The target was a Rieske domain-containing protein from Candidatus Marsarchaeota.

Target sequence, possibly a single domain of the protein: MCTFVRVCSIDELEVDSPFHFERDGRHYIIVRKPYGVFALDGICTHEYAELWRGFVTDDVVTCPLHLSQFNIRTGEVVTPPAEQPLRVYSVEIRGGEVWADLG

Starting nanobody, numbered sequentially rather than by an antibody scheme: QVQLVESGGGLVQAGGSLTLSCVASGRTISDLTVGWFRQAPGKEREFVAAIISIVSYTNYADSVKGRFTISRDDAKNTVYLQMNSLKPEETAVYYCAADPAAYISSDDDEYDYWGQGTQVTVSS

Predicted starting complex, target first:
């Protein structure tokens, strides 16, 4: 069962600028790269920092609080102190709109 | 719900050129990532090139960089693979594949839709 929801227009996404999306009390980031668009949990797994206030370099988002790093494609921890990965969500583009499977 | 039809295969001498076409129906290629893969007899299917339309980004296997060019024509809902300076070891069935995921991939298991393939034979 597919639970794709519309997030934003692709034109609202700046490359390497984490985009904040909130739905049903849950927080997400959307990251645009030249090679794709990715959706992840927006709350760092270490001390609940807000990842949309962090930054993206290469294939990594860096948490602003203690500089944990997560791979944007897989959600895996690249750099501690975080020990748990972020969930990642499927993303599709439909007529210039970003859709994510948040279920 | 996506149908892909390859064409343009055939016999060509080593050093020659060939253009493959992949016509999509069911969805617009502007909403898809499209890739080319190839499989020689007795070998595993391997990545050749891919294009993601939302950012016009392309990726190529190292073995074909500088010789092959992937492109698209949205009006014809078609993706092309221009193959120059062909080598006998590039003899294979070439497959077009597509996926709605919003990122480019070289992994064949990331593509949901596949064409039937077109034979390319490069004679020495």

All structures and binding effects described here were predicted by a model, and experiments might show otherwise.

In round 1, the nanobody mutations Y57K+A102F sharply decreased predicted affinity. Tyr57 in CDR2 had rested against target Pro34 and Tyr35, while Ala102 in CDR3 had formed backbone hydrogen bonds with target Val37 and Val91. The variant could not be placed reliably. Lysine may have sacrificed aromatic packing, or phenylalanine may have crowded the paired backbones.

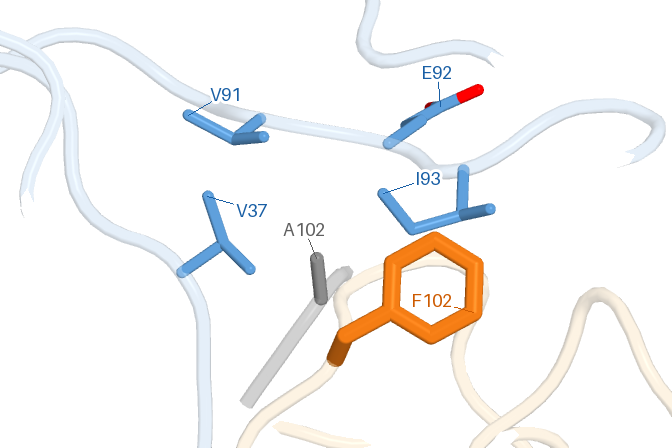
A102F is overlaid on the earlier pose, with the old side chain gray, the new one orange, and target Val37, Val91, Glu92 and Ile93 blue. Each close-up shows one of several predicted models, with close polar atoms joined by dashes; a bond that most other predictions lack is treated as absent in the text.

Round 2 tried R27W+D31S, and predicted affinity decreased greatly. In CDR1, Arg27 had only grazed the target, whereas Asp31 had packed against target Arg94 and hydrogen-bonded to the backbone of Gly95. Asp31 thus had more to lose, but no dependable complex emerged to show what went missing.

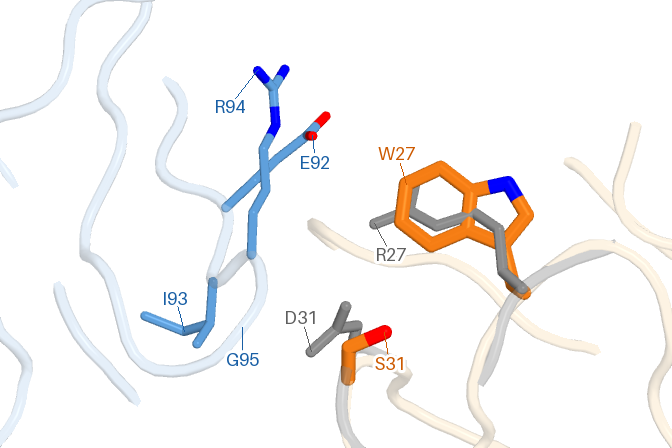
R27W+D31S is overlaid on the earlier pose beside target Glu92, Ile93, Arg94 and Gly95.

R27W+Y103V, in round 3, caused a large decrease in predicted affinity and left the binding mode uncertain. Binder Tyr103 had leaned on target Phe38, which a short valine might struggle to reach. Trp27, shared with the previous variant, was also a possible cause.

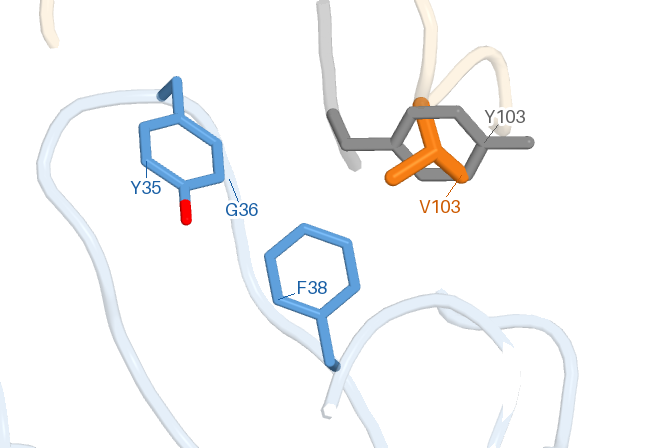
Y103V is overlaid on the earlier pose beside target Tyr35, Gly36 and Phe38.

With S53V in round 4, predicted affinity increased. Neither serine nor valine at this CDR2 position touched the target consistently, but neighboring binder Ile52 began packing against target Tyr35. The branched valine may have favored a loop shape that presented Ile52 better. This variant became the best design so far.

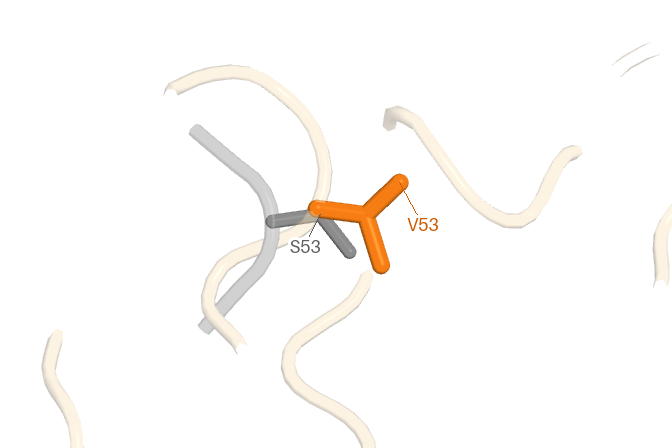
S53V is shown with no target residue near enough to draw.

Round 5 added D31G+I54L to that design, and predicted affinity decreased steeply. Glycine removed the side chain that had engaged target Arg94 and Gly95, while leucine changed the branching of a residue that had fitted against target Ile93. Either could explain why no trustworthy pose was found.

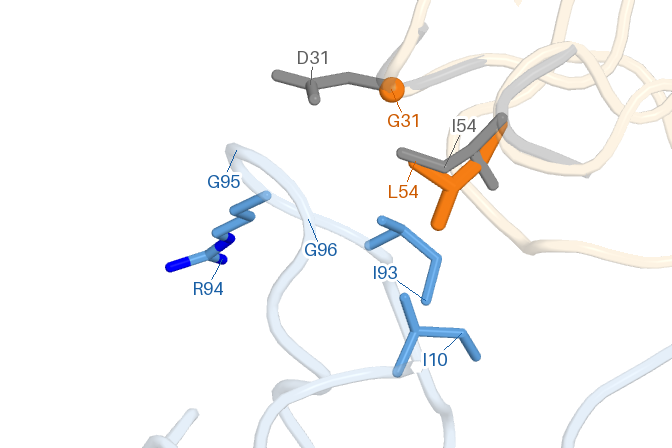
D31G+I54L is overlaid on the earlier pose beside target Ile10, Ile93, Arg94, Gly95 and Gly96.

In round 6, Y57M+Y103N decreased predicted affinity. Binder Met57 kept target Pro34 but exchanged Tyr35 for Arg32 and Gly36, and binder Asn103 still met target Phe38. Nanobody Val55 and Asn59 gained contacts with target Ile10 and Tyr35, respectively. These apparently did not compensate for removing the aromatic rings, or for binder Asp31 and Ile52 losing their hold.

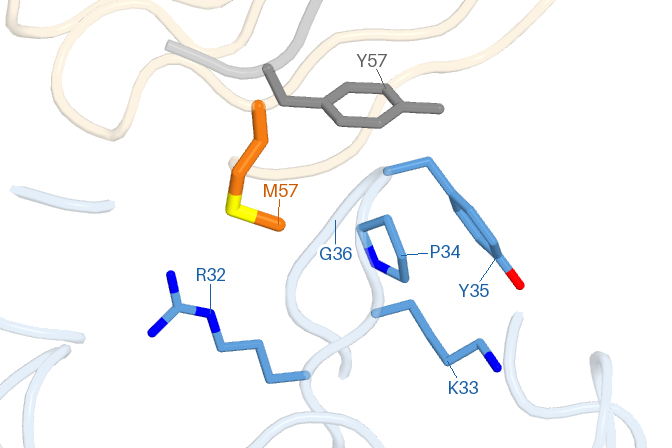
Y57M is shown with target Arg32, Lys33, Pro34, Tyr35 and Gly36.

Round 7 introduced I54E+V55D, which greatly decreased predicted affinity. Binder Ile54 had packed against target Ile93, while binder Val55 had merely brushed target Arg32. The new complex was too uncertain to interpret, although pressing glutamate against a hydrophobic surface would be expected to carry a desolvation cost.

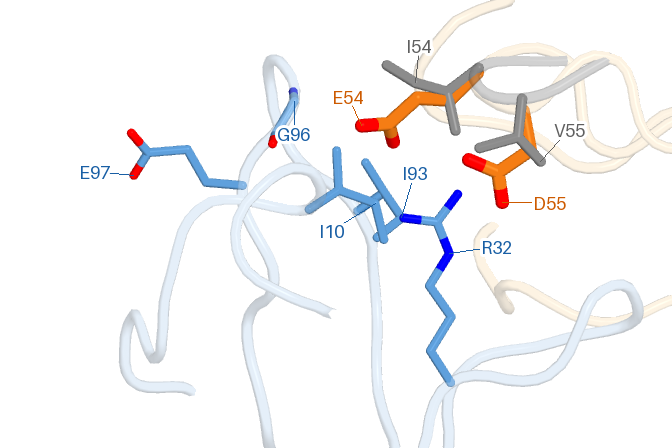
I54E+V55D is overlaid on the earlier pose beside target Ile10, Arg32, Ile93, Gly96 and Glu97.

T28P+I52L followed in round 8, and predicted affinity increased greatly. Binder Leu52 lay against target Tyr35, as isoleucine had, and position 28 in CDR1 remained without a lasting contact. Proline may have stiffened its loop, or leucine may have fitted the ring better, but the contacts did not explain the gain. Both mutations were carried forward with S53V.

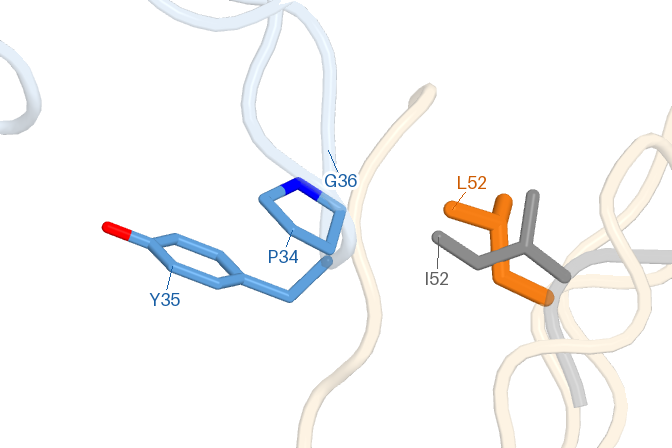
I52L is shown with target Pro34, Tyr35 and Gly36.

In round 9, S30A+Y57R produced a large decrease in predicted affinity. Binder position 30 skimmed target Ile93 before and after. Arg57 retained target Pro34, but both it and binder Leu52 lost target Tyr35, and binder Ile54 left target Ile10. New packing by nanobody Asp31 and Tyr103 seemingly could not offset this loosening of CDR2.

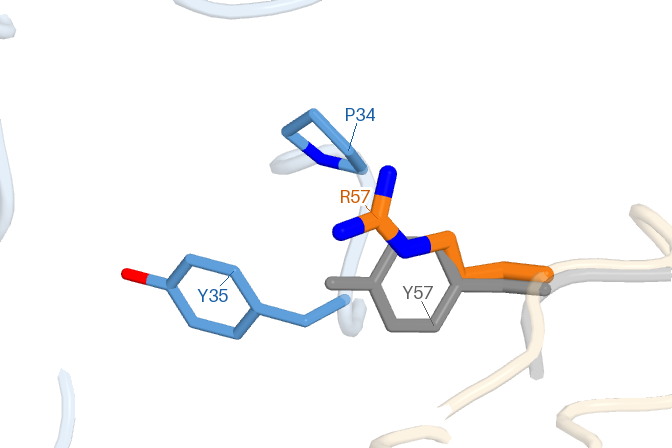
Y57R is shown with target Pro34 and Tyr35.

Round 10 tested Y57W+Y103R, and predicted affinity decreased sharply. Binder Trp57 still met target Pro34 and Tyr35, and binder Arg103 still met target Phe38. The unchanged partners left the loss unexplained, though a larger ring or a charged chain can touch the same residues while fitting them less well.

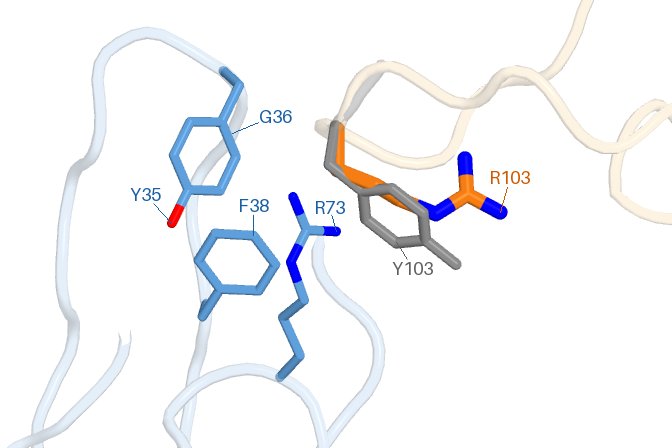
Y103R is shown with target Tyr35, Gly36, Phe38 and Arg73.

A101R, in round 11, left predicted affinity essentially unchanged and was not kept. This CDR3 alanine had lightly touched target Val91, and arginine added only glancing contacts with Ser90 and Glu92. Bringing a positive charge near the target's glutamate was not enough to form a salt bridge.

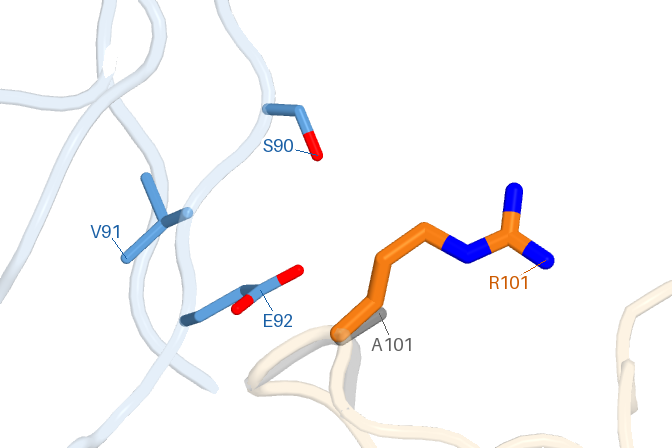
A101R is shown with target Ser90, Val91 and Glu92.

In round 12, A102Y alone greatly decreased predicted affinity. The backbone hydrogen bonds to target Val37 and Val91 survived, as did packing against Ile93, but the remaining packing shifted from Val91 and Glu92 to Ile10, Gly36 and Val37. Binder Ile54 lost target Ile10, suggesting that the ring was too large for alanine's site and intruded on a neighbor's.

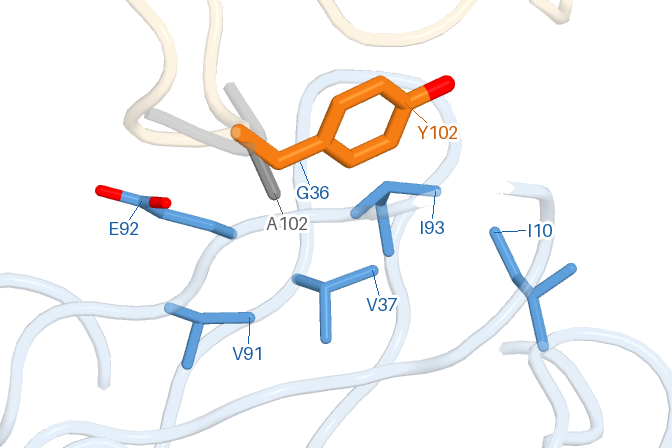
A102Y is shown with target Ile10, Gly36, Val37, Val91, Glu92 and Ile93.

Round 13 combined D31F+A102H, with a steep decrease in predicted affinity. Binder Phe31 lay against target Arg94 and Gly95 but lacked aspartate's hydrogen bond, and binder His102 lost the backbone bond to target Val91. Nanobody Ala101 gained a backbone bond to target Ile93, while nanobody Leu52 and Ile54 lost target Tyr35 and Ile10, respectively. The added bulk may have forced a poorer arrangement.

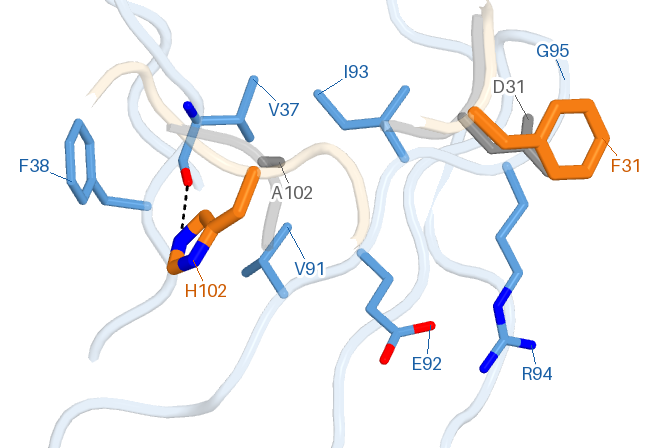
D31F+A102H is shown with target Val37, Phe38, Val91, Glu92, Ile93, Arg94 and Gly95.

With I54M+A102V in round 14, predicted affinity decreased sharply. Binder Met54 kept target Ile10 and Ile93 and also reached Gly96. Binder Val102 preserved alanine's interactions and added packing against target Val37. No lost contact accounted for the result, but enlarging two residues that both touched target Ile93 may have caused crowding.

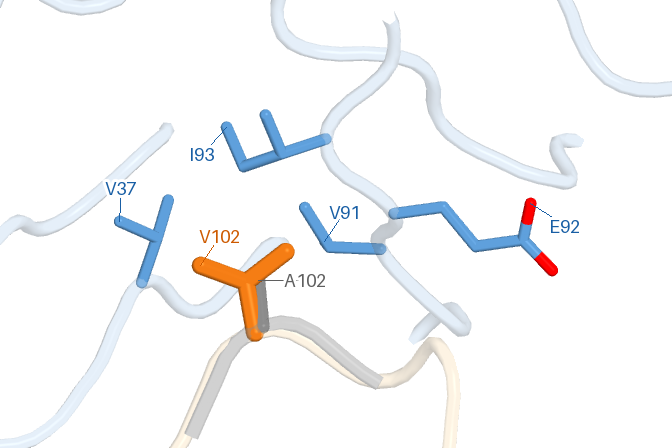
A102V is shown with target Val37, Val91, Glu92 and Ile93.

Round 15 brought L32F+P100R, and predicted affinity stayed about level. Position 32 in CDR1 had no stable target contact with either side chain. In CDR3, Arg100 rested against target Glu92 as proline had, without forming a salt bridge. The pair was not adopted.

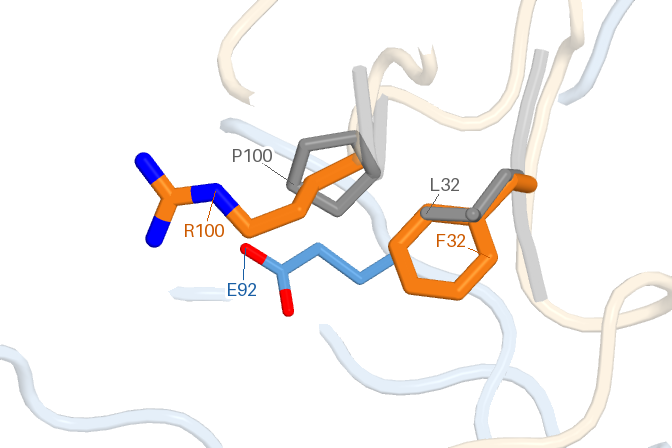
L32F+P100R is shown with target Glu92.

In round 16, V55D+A102V made little difference to predicted affinity. Where binder Val55 had made only faint contacts, Asp55 formed a salt bridge with target Arg32. Binder Val102 again added target Val37, and other gains included a hydrogen bond from binder Tyr103 to target Arg73. Valine was therefore tolerable in this setting, whether harmless itself or offset by these gains. The best design so far stayed unchanged.

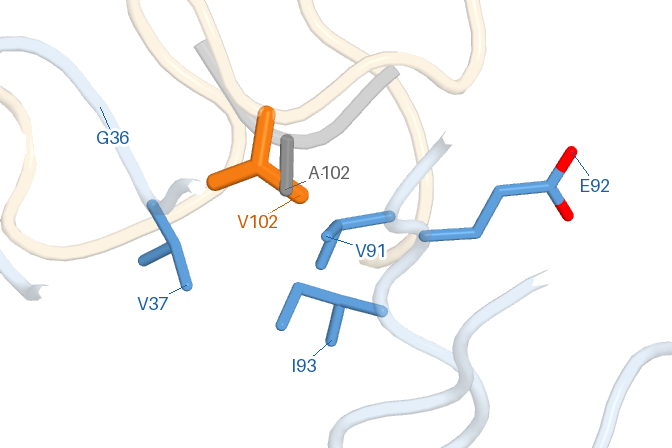
A102V is shown with target Gly36, Val37, Val91, Glu92 and Ile93.

V34M+P100R, in round 17, increased predicted affinity. Binder Arg100 now added a salt bridge to its packing against target Glu92, and binder Asp31 gained target Ile93. Nanobody Met34, like valine before it, made no persistent target contact. Because P100R had brought no gain alongside L32F, the benefit may have depended on its partner mutation. Both changes were kept.

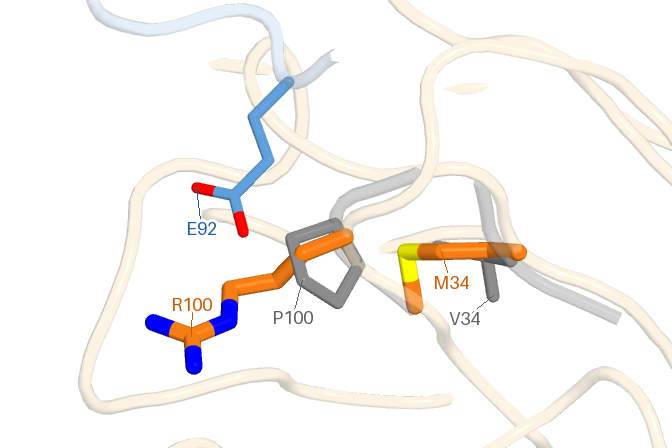
V34M+P100R is shown with target Glu92.

Round 18 applied L32F+A101R, and predicted affinity decreased. Binder Phe32 made no steady contact, and binder Arg101 only grazed target Val91, as alanine had, so the interface offered no explanation. A101R had been neutral alone, which hinted at a cost from Phe32, although Arg101 now also sat beside the like-charged Arg100. Neither mutation was retained.

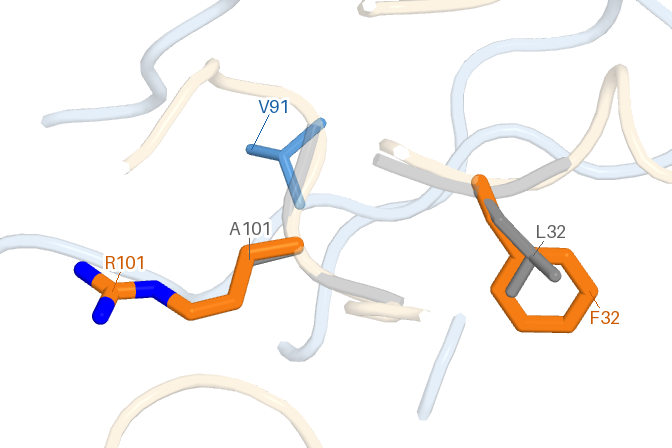
L32F+A101R is shown with target Val91.

The best design overall carried T28P+V34M+I52L+S53V+P100R, and its predicted affinity was far above that of the starting nanobody.

Final sequence: QVQLVESGGGLVQAGGSLTLSCVASGRPISDLTMGWFRQAPGKEREFVAAILVIVSYTNYADSVKGRFTISRDDAKNTVYLQMNSLKPEETAVYYCAADRAAYISSDDDEYDYWGQGTQVTVSS

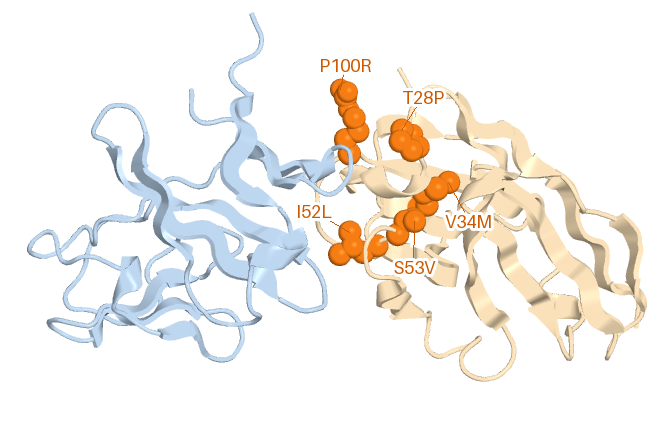
The whole final complex is shown with the target pale blue, the binder pale orange, and side chains that differ from the start as orange spheres.

The predictions favored a binder whose CDR3 backbone paired with the target, Ala102 bonding to target Val37 and Val91, and binder Ile104 to target Tyr35. Position 102 was best kept small, since tyrosine was costly and valine was tolerated in only one pairing. Around this anchor, they favored aromatic and aliphatic packing: binder Tyr57 on target Pro34 and Tyr35, binder Tyr103 on target Phe38, binder Leu52 on target Tyr35, and binder Ile54 on target Ile10 and Ile93. The preferred charged residues had definite partners, with binder Asp31 bonding to the backbone of target Gly95 and binder Arg100 pairing with target Glu92.

The predictions disfavored variants that replaced binder Asp31, Ile54, Tyr57 or Tyr103, even with similar residues, although each was changed only alongside another mutation. They favored preserving those contacts while adjusting supporting loop positions, as with Val53 and possibly Pro28 and Met34, over adding bulk simply to touch more of the target.